Side-chain replacements in a minibinder against a mouse rhodanese-like protein

An arginine near the start of a helix, just past a loop with exposed backbone, marked the binding site on mouse thiosulfate sulfurtransferase/rhodanese-like domain-containing protein 3. All structures and outcomes here came from computing and comparing predicted interfaces, not from measurement.

Target sequence: MLARLVLGTSGRAALGSVEPALGGLKSIWRCSQAFCSTPKGVTYRELKSLLNSKDIMLIDVRNTLEILEQGKIPGSINIPLDEVGEALQMNPVDFKEKYCQVKPSKSDRLVFSCLAGVRSKKAMDTAISLGFNSAQHYAGGWKEWVTYEISEEKQES

Starting binder, 63 residues: SADDAELYYMLDEIYDMEATGEGDSATVDEIERRTRAIRARNRGFGYLYRLLFAAIRRLRKRQ

Structure prediction before any mutation:
């Protein structure tokens, strides 16, 4: 009842309290043996650094409507999840025609992102299965990116 | 909050089900149950709840 939709900008509404990371219930499998799983993911700061140095191709696997309505991480290209497998197997000419980007080679560093890490993990696993062994994902996703970017803009003034 | 993180995760899950066509009605039912519980507990009123219920409705209409 006190949920006031019109307070989105000034309010510290529940939406602004997504500070706790992912639930971590299912995905917090950390093996301390030889199989460190940490290299599969990138953090917000790592992602921002990689984008600034242009060392990666960032692939956003959200659906097209999400991009249009919510926005995108600057520098990302949109390949919806259901297209990733075909996209990475298509010849380079068709890839460039459809996605307006040069098709990545299997040695290129691909980073997948989505809303909250579910779809991007699937896309990363698909890419690895197709020989893109340097594939990683941004588990924090669009929800985390927006939160940190808003915080950084307020600190800049 | 842990509740906000759960909402985003569930939305990502349900969008995955829409994209792949893979998922069962039991999973959709559980997502709806948890969304309603979170909404009631927080007296929540916002965009995430509307997106979740809209996606749930779309998935159920396809079958």
């Amino acid at each position: 009842m006190l949920a006031r939709l019109v307070l989105g900008t000034s309010g510290r509404a529940a939406l602004g309290s997504v500070e706790p990371a992912l639930g971590g219930l299912k995905s917090i499998w950390r093996c301390s043996q030889a199989f460190c799983s940490t290299p599969k993911g990138v953090t917000y700061r790592e992602l921002k650094s990689l984008l600034n140095s242009k060392d990666i191709m960032l692939i956003d696997v959200r659906n097209t409507l999400e991009i249009l309505e919510q926005g995108k991480i600057p520098g990302s290209i949109n390949i919806p999840l259901d297209e990733v497998g075909e996209a990475l197997q298509m010849n380079p000419v068709d890839f460039k025609e459809k996605y307006c980007q040069v098709k990545p080679s299997k040695s290129d560093r691909l980073v997948f992102s989505c809303l909250a890490g579910v779809r991007s993990k699937k896309a990363m696993d698909t890419a690895i299965s197709l020989g893109f062994n340097s594939a990683q994902h941004y588990a924090g996703g669009w929800k985390e990116w927006v939160t940190y970017e808003i915080s950084e803009e307020k600190q800049e003034s | 909050s842990a509740d906000d993180a759960e909402l985003y995760y569930m939305l990502d899950e349900i969008y995955d089900m829409e994209a792949t066509g893979e998922g069962d009605s039991a999973t959709v039912d559980e997502i709806e149950r948890r969304t309603r519980a979170i909404r009631a507990r927080n007296r929540g009123f916002g965009y995430l709840y509307r997106l979740l219920f809209a996606a749930i409705r779309r998935l159920r209409k396809r079958q």

That arginine, target R119, formed a salt bridge with binder D12, which also hydrogen-bonded to the target backbone at A116, G117 and V118. Around D12, the binder's first helix laid Y8 and L11 against target L115, and Y9 and E13 against target V118.

The first candidate, D4E/R43G, changed a first-helix residue and a loop residue, neither in steady contact with the target. It was expected to leave binding as it was. The new residues also stayed clear, and although binder D12 lost its packing against target L115, the start remained the running best.

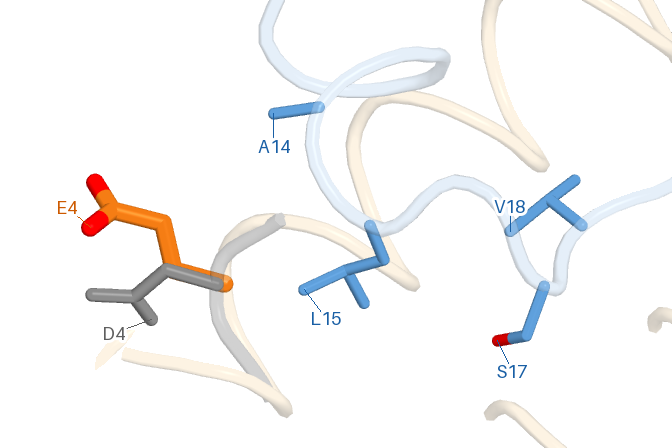
D4E is shown near target A14, L15, S17 and V18, with the old side chain gray, the new one orange and target residues blue. Each close-up shows one of several predicted models, with close polar atoms joined by dashes; the text goes by what most predictions agree on, which may be fewer bonds.

R50V replaced a third-helix arginine that had no regular partner on the target. Modeling suggested that the binder retained its affinity. Valine found no partner either, which probably explained the indifference, and it was not kept.

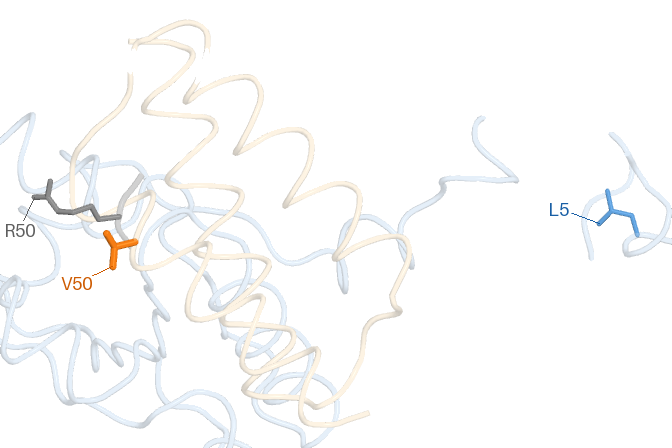
R50V is shown with target L5.

Y15R/D16W altered two interface residues. Binder Y15 had rested on target E66 and R119, while D16 had touched target V118 and R119 and formed a salt bridge with K122. The predicted effect on binding was a large reduction. The binder could no longer be placed reliably, and the pair was dropped. A positive charge beside target R119 or a bulky indole might have been responsible, but the two were not separated.

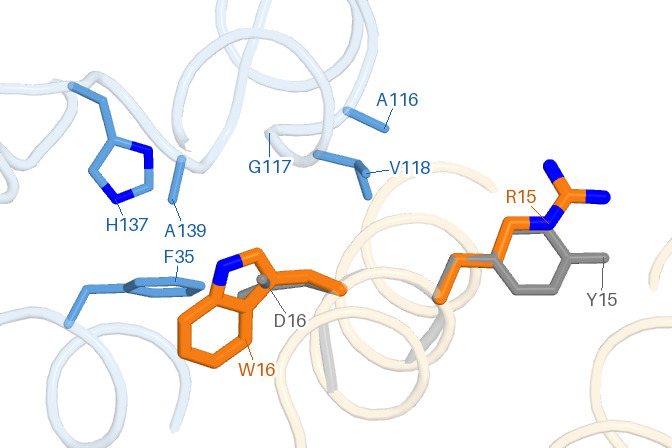
Y15R/D16W is shown with target F35, A116, G117, V118, H137 and A139, the old binder overlaid on the new pose.

In E13V/Y47R, the old glutamate had lain against target V118 and the third-helix tyrosine had grazed target E69. Predicted binding surpassed that of the running best, and both replacements were carried forward. In a shifted pose, V13 met target I28 and V118, and R47 made a salt bridge to target E69 and a hydrogen bond to its backbone. Valine plausibly suited the nonpolar patch and arginine the acid, though neither could be credited alone.

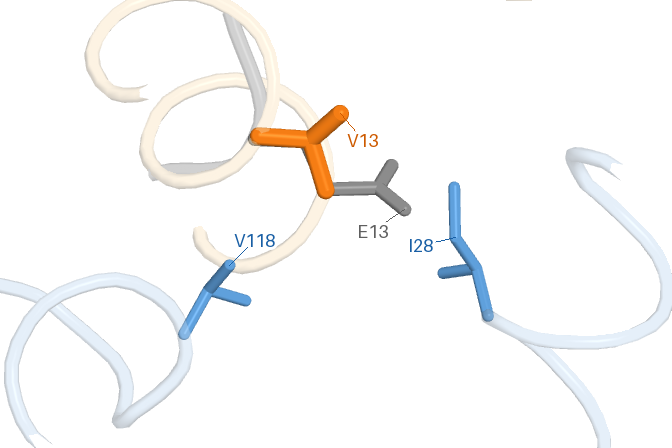
E13V is shown with target I28 and V118, the old binder overlaid on the new pose.

R34S shortened a second-helix residue that had leaned on target W29. It was expected to improve binding and joined the running best. The binder moved, and serine made no lasting contact, so the contacts did not explain the gain.

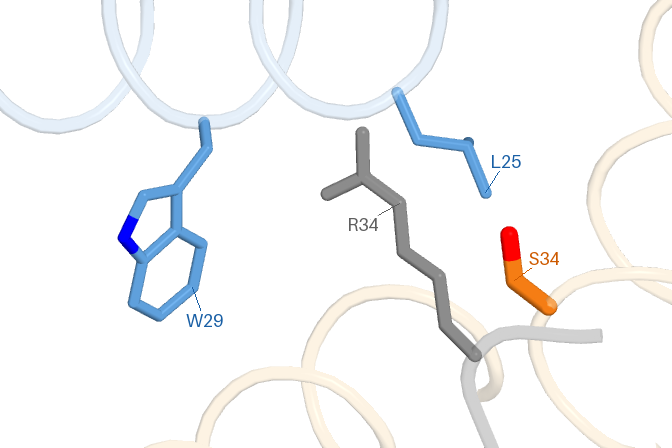
R34S is shown with target L25 and W29.

Y8F removed the hydroxyl from a ring lying against target L115 and K143. Modeling suggested that affinity was preserved. Phenylalanine kept both partners, implying that the ring did the packing, while binder E6 and S34 reached target W29 and L25, respectively. Tyrosine stayed in the running best.

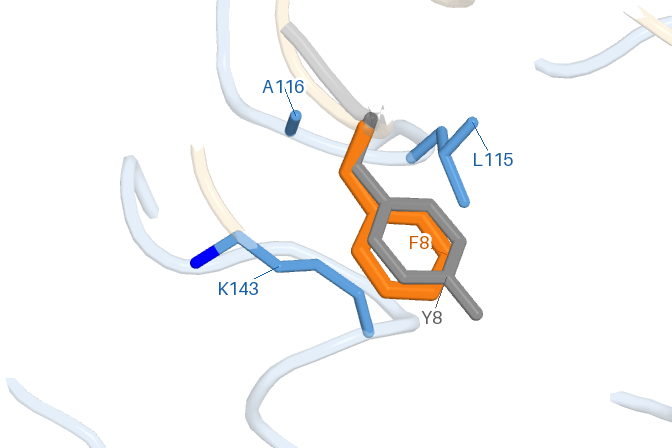
Y8F is shown with target L115, A116 and K143.

Y15F made the same change to the ring beside target E66 and R119. Judged against the running best, the computed effect was a reduction in binding, so Y15 stayed. Phenylalanine touched the same residues, but the pose shifted and binder D16 lost contact with target R119. The hydroxyl may have suited these charged surroundings, although no hydrogen bond was seen for it.

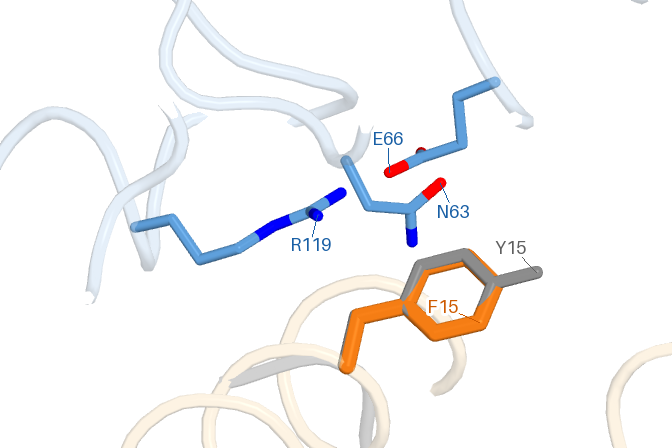
Y15F is shown with target N63, E66 and R119.

E6M/L11M/R47K replaced an unengaged glutamate, the leucine on target L115 and the arginine paired with target E69. Modeled binding trailed that of the running best, and the set was discarded. M6 reached target L25 and W29, and M11 still met L115, but K47 lost the salt bridge. That loss, or a poorer fit of flexible methionine at position 11, may have outweighed the added packing.

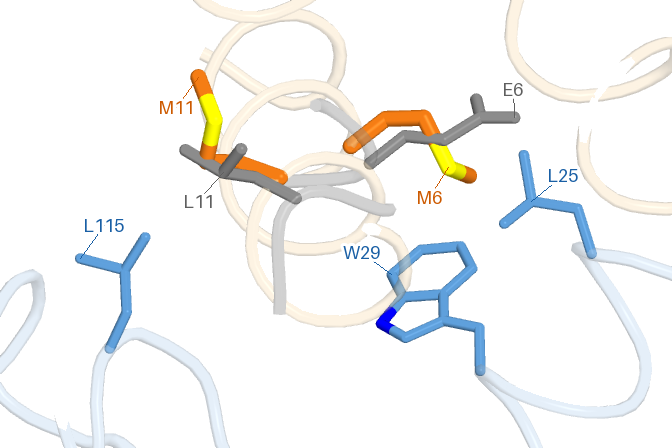
E6M and L11M are shown with target L25, W29 and L115.

D16S/S34R/K61A changed the aspartate that touched target V118 and R119 and paired with K122, along with two residues lacking steady contacts. It was expected to strengthen binding and became the running best. The binder resettled, with S16 against target K122 and the restored R34 against target L22. The salt bridge at position 16 thus appeared dispensable. Since removing R34 had earlier helped, its value perhaps depended on the pose, or the other replacements offset its cost.

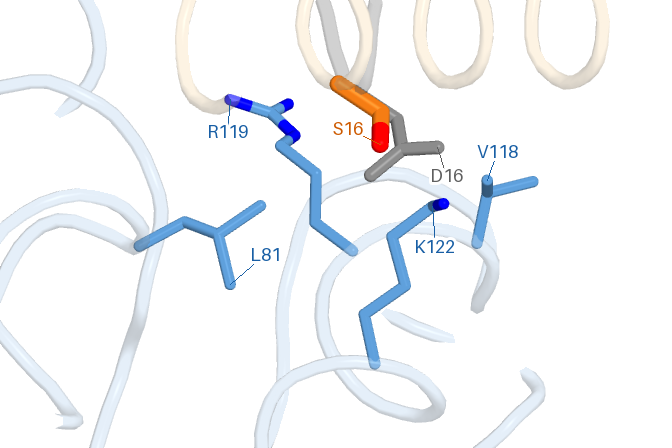
D16S is shown with target L81, V118, R119 and K122.

In T27I/R34S/A55L, only the old arginine had a steady partner, target L22. Modeling suggested that the binder kept its affinity, and the running best stood. After a shift, I27 met target A3 and V6, S34 only brushed L22 and L25, and L55 remained free. Binder R47 lost its bridge to target E69, so gains and losses may have canceled.

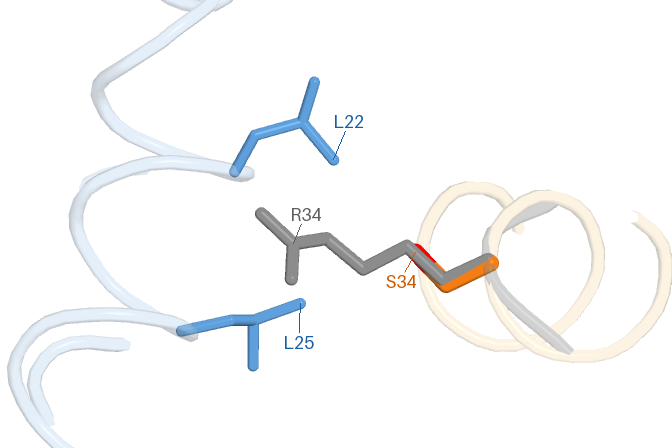
R34S is shown with target L22 and L25, the old binder overlaid on the new pose.

A5M/Y15H/S16Y replaced a free alanine, the tyrosine on target E66 and R119, and the serine by target K122. The predicted effect was weaker binding, and none was kept. In an altered pose, M5 reached target K143 and Y16 spread over V118, R119 and K122, but H15 touched only R119. Losing the tyrosine at position 15 was a plausible cause, given Y15F, though bulk at position 16 could have contributed.

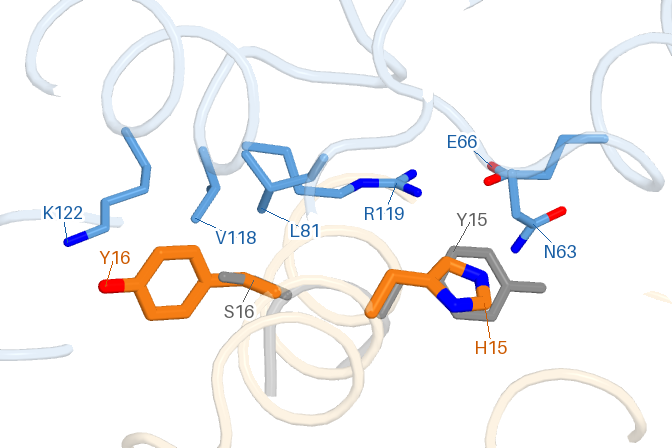
Y15H and S16Y are shown with target N63, E66, L81, V118, R119 and K122.

Y8Q/A19M exchanged the ring on target L115 and K143 and the alanine against target L81. Computed binding fell far behind that of the running best, and the pair was rejected. No dependable pose emerged, leaving no contacts to interpret. Glutamine may have lacked the flat surface shared by tyrosine and phenylalanine, or methionine may have crowded target L81.

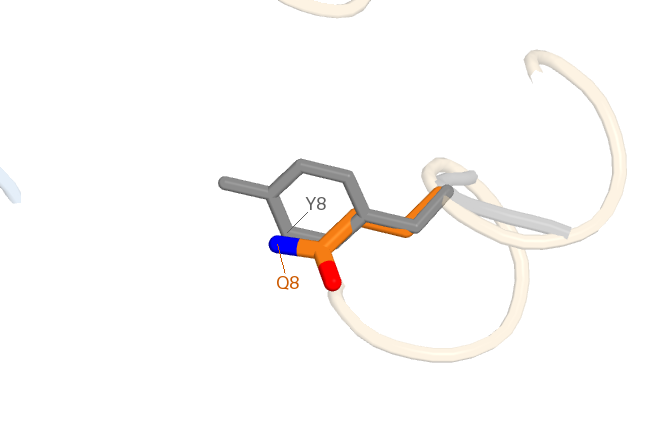
Y8Q is shown with the old binder overlaid on the new pose and no target residue near enough to draw.

A5F/V13L/S16E enlarged the free alanine and the residues facing target V118 and K122. It was expected to leave binding unchanged and was not adopted. With the binder repositioned, F5 met target Q33 and K143, L13 met W29 and V118, and E16 lay against L81, V118, R119 and K122 without a salt bridge. Binder R34 left target L22. The contacts did not show why the wider packing brought no gain.

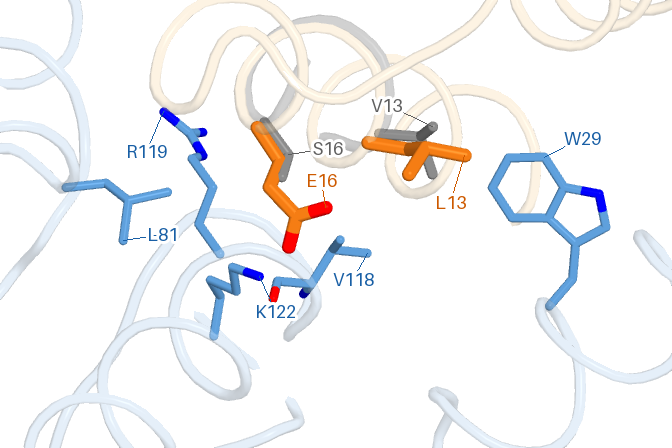
V13L and S16E are shown with target W29, L81, V118, R119 and K122.

V13A/R34A/G46S trimmed the residues on target V118 and L22 and replaced an unengaged third-helix glycine. Modeling suggested that affinity held, so the running best stayed. The pose moved, A13 skimmed target V6 and V118, A34 skimmed target L25, and S46 had no partner. Binder R47 again lost its salt bridge. New contacts between the two chains' N-terminal ends may have compensated.

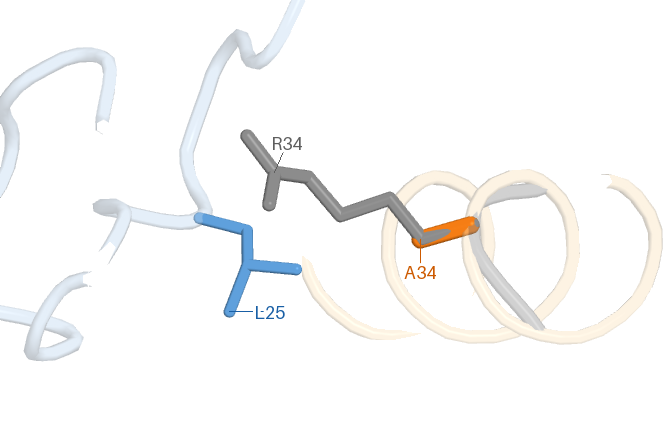
R34A is shown with target L25, the old binder overlaid on the new pose.

D4E/G23I changed a first-helix residue and a loop residue, neither with a steady target contact. The predicted effect on binding was a slight improvement, and both were carried forward. Neither new side chain engaged the target, and binder R47 lost its bridge to target E69 as the pose shifted, leaving the small gain unexplained.

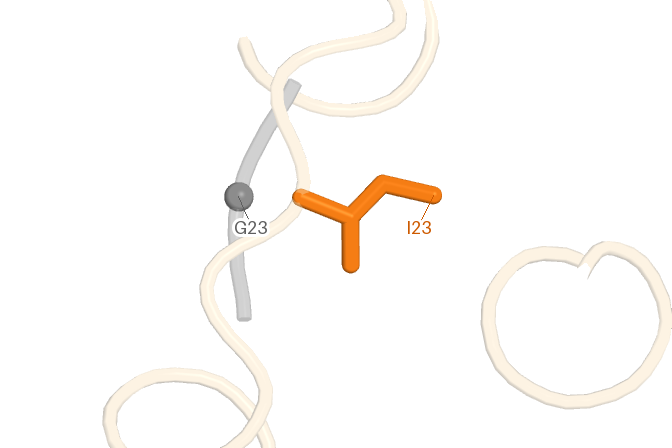
G23I is shown with no target residue near enough to draw.

M10L/G44Q replaced a first-helix methionine and a loop glycine, both without regular partners. Predicted binding resembled that of the running best, and the pair was left out. L10 grazed target L25, and Q44 stayed free. A shift brought binder E6 onto target W29 and binder Y9 to target L25 and I28, contacts that apparently added little.

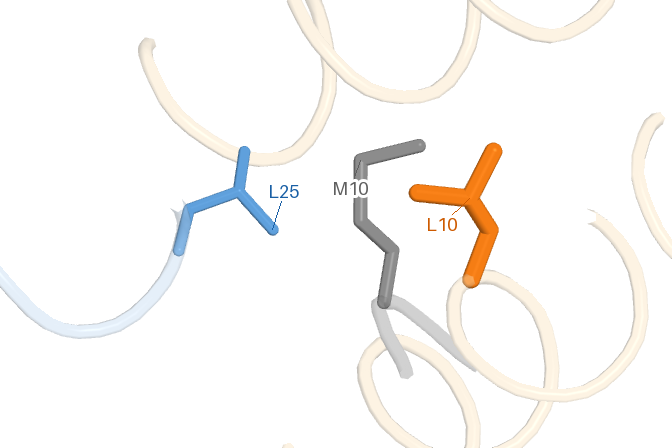
M10L is shown with target L25.

The best design overall carried D4E/E13V/D16S/G23I/Y47R/K61A. It was predicted to bind far better than the start, with a confidently modeled interface.

Final binder: SADEAELYYMLDVIYSMEATGEIDSATVDEIERRTRAIRARNRGFGRLYRLLFAAIRRLRARQ

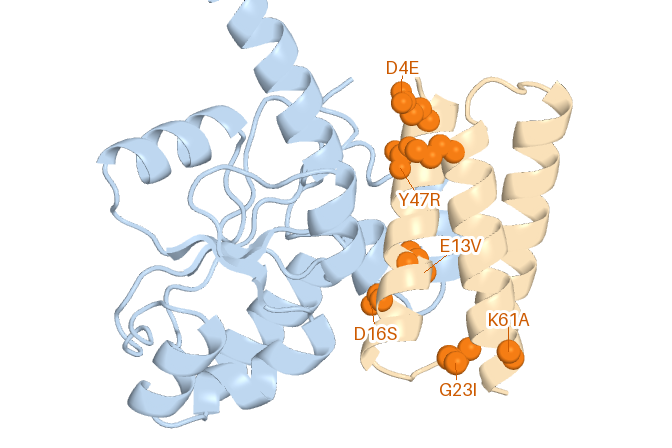
The whole final complex is shown with the target pale blue, the binder pale orange and side chains that differ from the start as orange spheres.

The predictions favored an interface carried by the binder's first helix. At its center, the D12 carboxylate engaged the target backbone from A116 to V118 and paired with R119, flanked by binder Y9 on target V118 and binder L11 on target L115. D12 and Y9 were never replaced, so their importance was inferred from contacts alone. Position 8 accepted either tyrosine or phenylalanine against target L115 and K143, whereas position 15 preferred tyrosine beside target E66 and R119.

Less certainly, because the replacements came in groups, the predictions favored a nonpolar residue at binder position 13 against target V118, alanine at 19 against target L81, and serine at 16, which hydrogen-bonded to target K122 in the final design, although glutamate was tolerated there. They argued against replacing Y15, especially alongside a large aromatic at 16, and against losing the ring at 8 while enlarging 19. Neither the salt bridge to target E69 nor extra packing on the target's N-terminal region reliably went with stronger predicted binding.